Biochemist: A tryptophan flanked by acidic side chains marks the site on our target, the TnpV protein from Micrococcaceae. The binder is a nanobody, numbered sequentially rather than by an antibody scheme.

Target: MNTYGKFAQEAWKTTAPAEYALIPDPVQWFEALGEEAAQRVGELMMELAGPDPAGEAYLEKVGRLNASKMQAEEIVRAEMLTPDPSVQQEPEEDEEESGVTQMLRVVEQINREDRAYWDEVARQEAEQD

Starting binder: EVQLVESGGGLVQAGGSLRLSCAASGSISSAIAVGWYRQAPGKQRVVVASIFSRGTTYYSNSVKGRFTISRDNAKNTVYLQMNSLKPEDTAVYYCWLMAPGPRYYWGQGTQVTVSS

Structural biologist: That is target Trp29, contacted by binder Ser50, Phe52 and Tyr58 in the CDR2 loop and Met98 in CDR3. All structures and binding outcomes here are computed, not measured.

Biochemist: Is binding lower or higher with aspartate in place of binder Ser27 and glycine in place of Ile32?

Structural biologist: Predicted to be much lower. In CDR1, position 27 makes no lasting contact either way, while glycine gives up isoleucine's packing against target Met80. That loss may matter, but the substitutions are not separated. The starting design remains our reference.

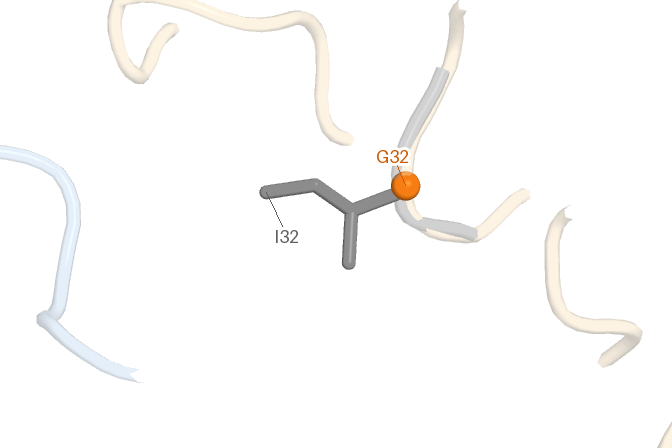
Glycine in place of Ile32, old side chain gray and new orange, with no target residue (otherwise blue) near enough to draw. Only one of the repeated predictions is pictured each time, with dashes for its possible hydrogen bonds; the text follows the consensus of the predictions, so the two can differ.

Biochemist: Does the candidate with tyrosine in place of Arg54 and phenylalanine in place of Tyr104 bind more tightly than the reference?

Structural biologist: No, about as tightly in the prediction. Tyr54 trades a salt bridge with target Glu43 for a hydrogen bond and adds packing against target Arg40. In CDR3, Phe104 rests on target Trp12, which tyrosine only grazes. Neither is kept.

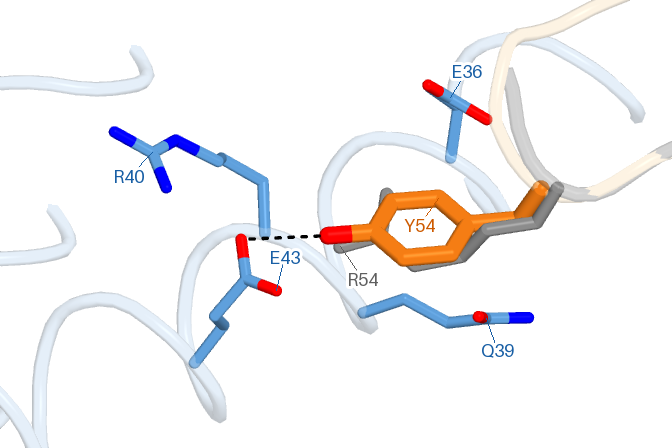
Tyrosine in place of Arg54, with target Glu36, Gln39, Arg40 and Glu43.

Biochemist: Do methionine in place of Ser27 and isoleucine in place of Met98 bring a gain in affinity?

Structural biologist: No, predicted affinity drops sharply. Position 27 stays unengaged, and Ile98 still meets target Trp12 and Trp29, but the binder shifts, losing contacts with target Pro24, Asp25 and Gln39. A branched side chain may fit the tryptophans less well than flexible methionine.

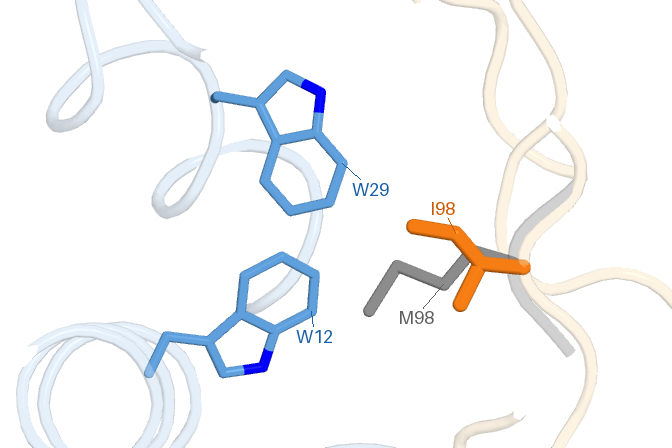
Isoleucine in place of Met98, with target Trp12 and Trp29.

Biochemist: Does arginine in place of Ser53 raise, lower or preserve binding?

Structural biologist: It preserves predicted binding. This CDR2 position exchanges a hydrogen bond to target Glu36 for salt bridges with Glu36 and Glu43. Exposed charge pairs often yield little, since water competes for them. The reference stands.

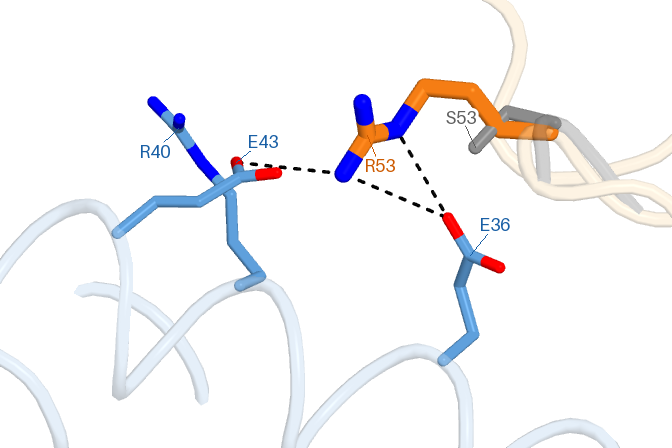
Arginine in place of Ser53, with target Glu36, Arg40 and Glu43.

Biochemist: Does binding survive threonine in place of Gly26 intact?

Structural biologist: Yes, essentially intact as modelled. Neither residue holds a contact with the target from this CDR1 position, and glycine stays.

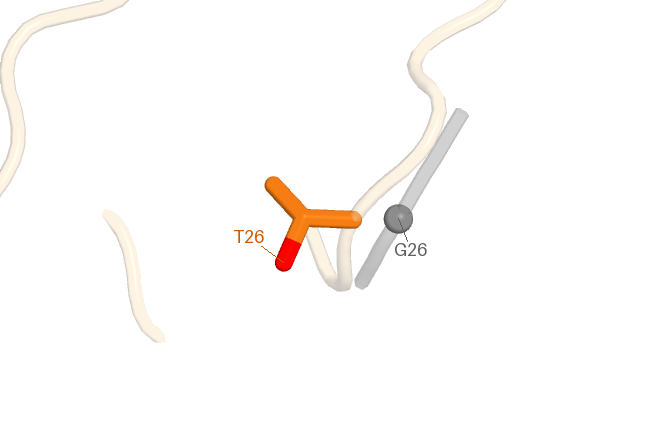
Threonine in place of Gly26, with no target residue near enough to draw.

Biochemist: Suppose I say arginine in place of Ser53 with valine in place of Pro102 would impair recognition. True?

Structural biologist: Not true; predicted recognition improves. Proline only skims the target, whereas Val102 in CDR3 nestles against target Trp12, Met80, Thr82 and Pro83. Arg53 trades serine's hydrogen bond for a salt bridge to target Glu43. Since arginine alone changes little, valine's fit to this largely nonpolar patch probably drives the gain. Both enter the reference.

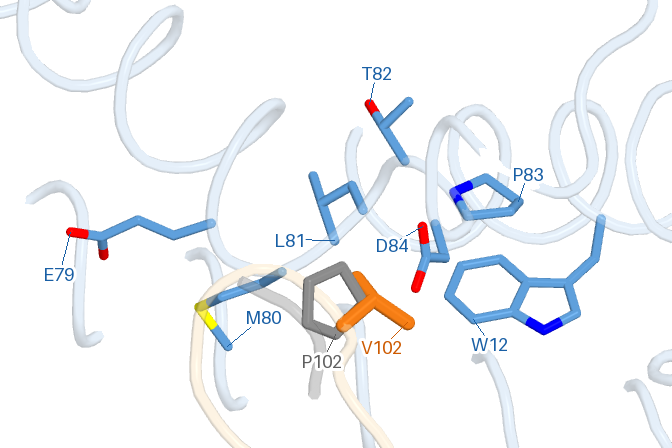
Valine in place of Pro102, with target residues including Trp12, Met80, Thr82 and Pro83.

Biochemist: Is binding lower or higher with valine in place of Phe52 and glutamine in place of Tyr58?

Structural biologist: Far lower, by prediction. In the reference, Phe52 covers target Trp29, Ala32, Leu33 and Glu36, while Tyr58 lies against target Asp25, Gln28 and Trp29 and hydrogen-bonds to the Asp25 backbone. This candidate cannot be placed reliably, so its contacts are unknown. Presumably one or both rings anchor the interface.

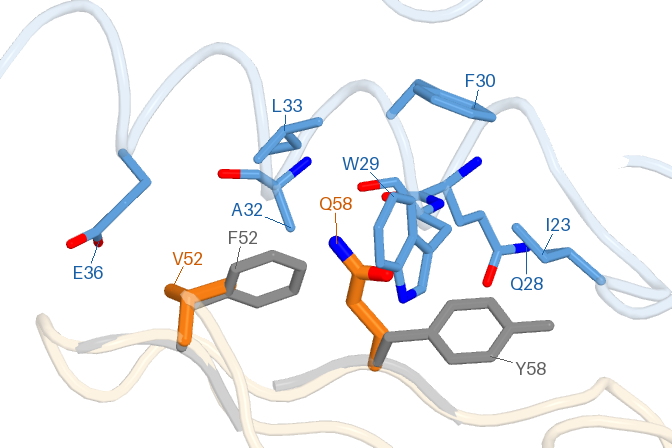
Valine in place of Phe52 and glutamine in place of Tyr58, overlaid on the reference pose, with target Trp29 and its neighbours.

Biochemist: Does phenylalanine in place of Val102 make the binder grip more tightly?

Structural biologist: No, less tightly in the model. The ring keeps valine's contacts with target Trp12 and Pro83 but loses Met80 and Thr82, suggesting it is too bulky to settle into the patch.

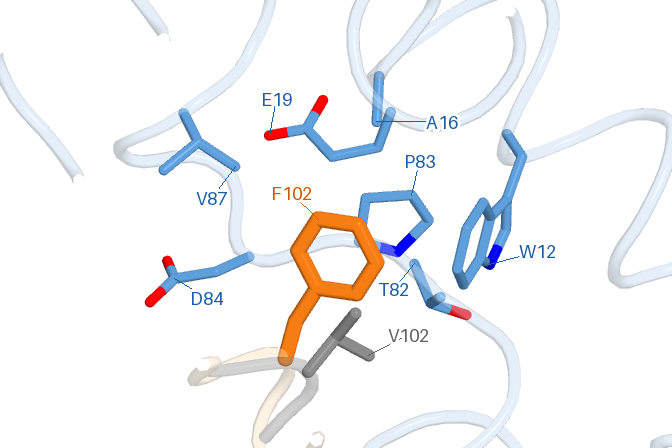
Phenylalanine in place of Val102, with target residues including Trp12, Thr82 and Pro83.

Biochemist: Is tyrosine in place of Arg53, with histidine in place of Arg54, a gain-of-affinity pairing?

Structural biologist: No, computed affinity is about unchanged. Tyr53 forfeits the salt bridge to target Glu43, but His54 adds hydrogen bonds to target Glu36 and Glu43, and binder Thr56 also engages that Glu36. These may offset each other, and the reference stays.

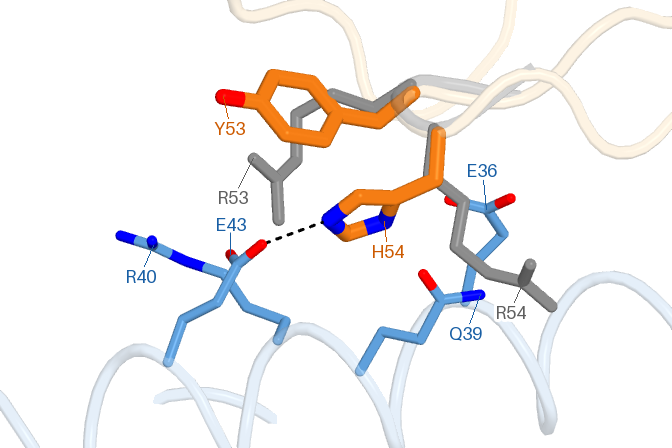
Tyrosine in place of Arg53 and histidine in place of Arg54, with target Glu36, Gln39, Arg40 and Glu43.

Biochemist: Tell me whether tyrosine in place of Ser50, with valine in place of Met98, raises, lowers or preserves binding.

Structural biologist: It lowers predicted binding. Tyr50 presses against target Trp29 without serine's hydrogen bond, and the shorter Val98 no longer reaches target Trp12. Binder framework Val47 also loses its backbone hydrogen bond with target Leu22. Despite some new contacts elsewhere, either substitution could be unseating the binder.

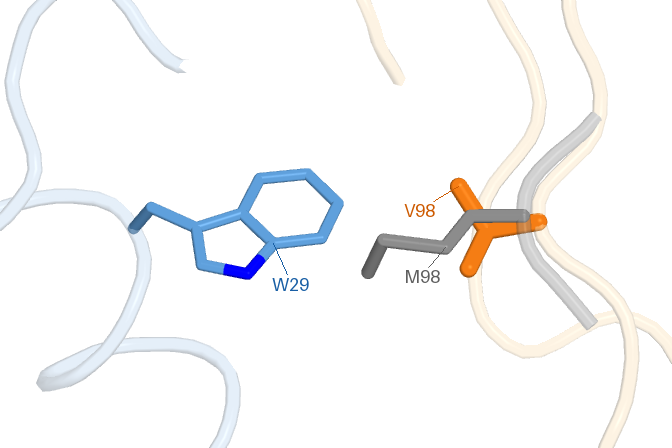
Valine in place of Met98, with target Trp29.

Biochemist: Does binding come through intact with arginine in place of Ile32 and methionine in place of Tyr104?

Structural biologist: No, it is predicted to weaken greatly. Arg32 keeps contact with target Met80 and gains a salt bridge to Glu79, but approaches the target's positive Arg40. Met104 loses tyrosine's packing on target Glu19, and binder Met98 leaves target Trp29. Repulsion and lost packing may both contribute.

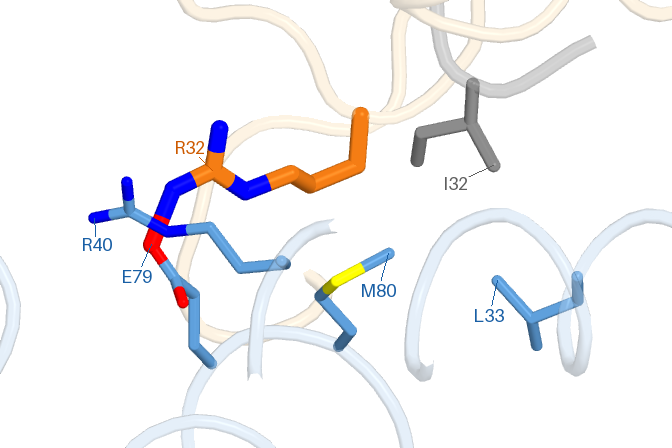
Arginine in place of Ile32, with target Leu33, Arg40, Glu79 and Met80.

Biochemist: Tyrosine in place of Arg54, by itself, would impair recognition. True?

Structural biologist: Not true; modelled recognition improves, and this becomes the reference. Tyr54 keeps arginine's contacts with target Glu36 and Gln39, adds packing on Arg40 and Glu43, and hydrogen-bonds to Glu43. Binder Arg53 loses its salt bridge, but the backbone at 53, 55 and 56 now bonds to target Glu36. Unlike in the earlier pairing with Phe104, the outgoing Arg54 has no salt bridge to surrender, which may explain the difference.

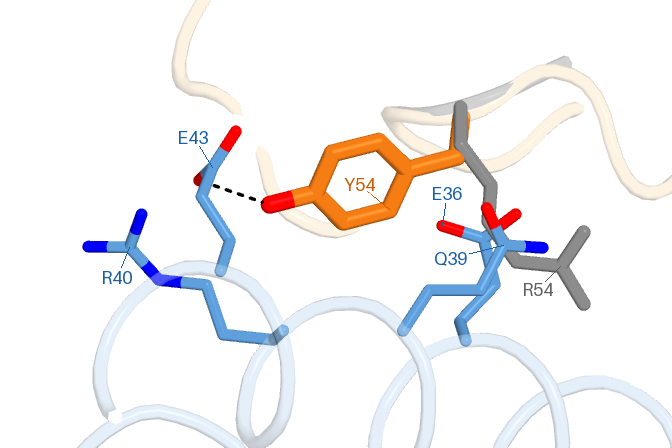
Tyrosine in place of Arg54, beside target Glu36, Gln39, Arg40 and Glu43.

Biochemist: Is binding lower or higher with glycine in place of Tyr54 and proline in place of Val102?

Structural biologist: Lower, as predicted here. Gly54 retains only the backbone bond to target Glu36, and Pro102 only the packing on target Trp12. Binder Arg53 regains salt bridges, apparently without making up for the lost packing.

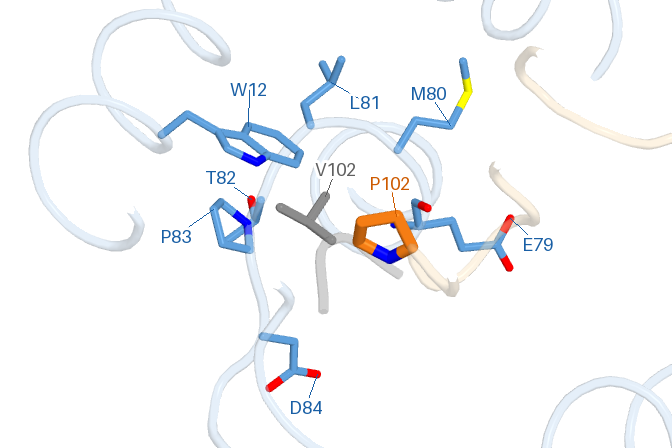
Proline in place of Val102, with target Trp12 and the stretch from Glu79 to Asp84.

Biochemist: With only proline in place of Val102, does the candidate bind more tightly than the reference?

Structural biologist: No, it is expected to bind less tightly. Contacts with target Met80, Thr82 and Pro83 go again, this time with binder Tyr54 present, so valine evidently matters in its own right.

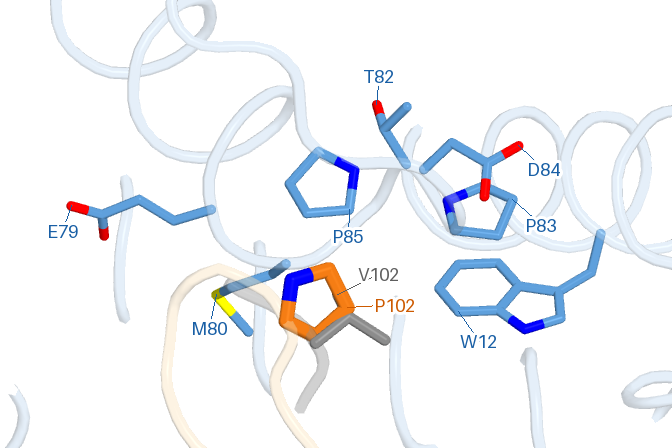
Proline in place of Val102, with target residues including Trp12, Met80, Thr82 and Pro83.

Biochemist: Is there an affinity gain from leucine in place of Ile28 and phenylalanine in place of Tyr104?

Structural biologist: No, predicted affinity is much the same. Leu28 in CDR1 loses a faint touch on target Trp118. Phe104 replaces a hydrogen bond to target Trp12 with packing and still meets target Glu19, so the hydroxyl looks dispensable. Neither is carried forward.

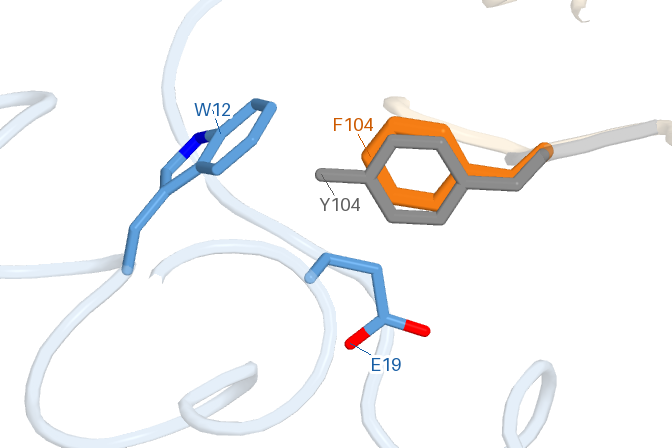
Phenylalanine in place of Tyr104, with target Trp12 and Glu19.

Biochemist: Does asparagine in place of Gly101 raise, lower or preserve binding?

Structural biologist: It preserves computed binding. This CDR3 position pairs with target Glu79 backbone to backbone, which either residue can do. Glycine stays.

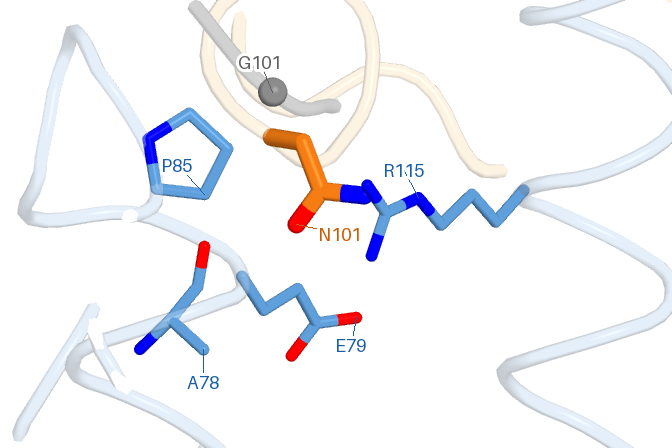
Asparagine in place of Gly101, with target Ala78, Glu79, Pro85 and Arg115.

Biochemist: Does binding survive arginine in place of Thr56 and asparagine in place of Tyr105?

Structural biologist: Yes, and it is predicted to improve, so both are kept. Threonine touches target Ala32 and hydrogen-bonds to Glu36; the longer, positive Arg56 reaches target Glu35, forms a salt bridge with Glu36 and hydrogen-bonds to Gln39. Position 105 in CDR3 has no stable contact either way, making arginine the likelier cause, though it is not isolated.

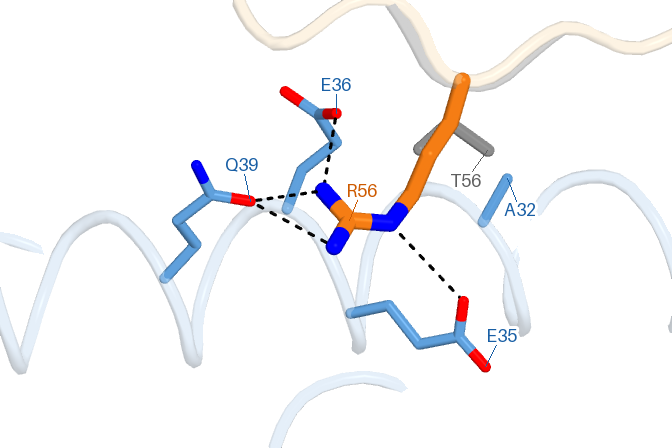
Arginine in place of Thr56, with target Ala32, Glu35, Glu36 and Gln39.

Biochemist: Which design comes out best overall?

Structural biologist: That one, carrying Arg53, Tyr54, Arg56, Val102 and Asn105, with predicted binding far better than the start.

Final binder: EVQLVESGGGLVQAGGSLRLSCAASGSISSAIAVGWYRQAPGKQRVVVASIFRYGRTYYSNSVKGRFTISRDNAKNTVYLQMNSLKPEDTAVYYCWLMAPGVRYNWGQGTQVTVSS

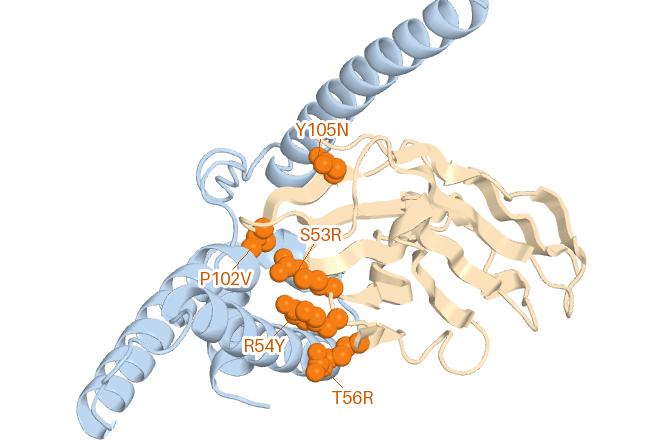
The final complex, target pale blue and binder pale orange, with side chains that differ from the start as orange spheres.

Biochemist: What does this target want from a binder?

Structural biologist: The predictions favor keeping aromatic Phe52 and Tyr58, small polar Ser50 and flexible Met98 around target Trp29, hydrophobic Ile32 against target Met80, and a ring at binder position 104, though that evidence comes from paired substitutions. Along the target's acidic helix, they favor tyrosine at binder position 54, at least alongside Arg53 and Val102, and probably arginine at 56. At 102, compact, nonpolar valine beats both proline and phenylalanine.

They argue against stripping away packing side chains, putting branched residues at binder position 98, or placing positive charge at 32. An extra salt bridge alone does not guarantee better predicted binding, even on this acidic surface.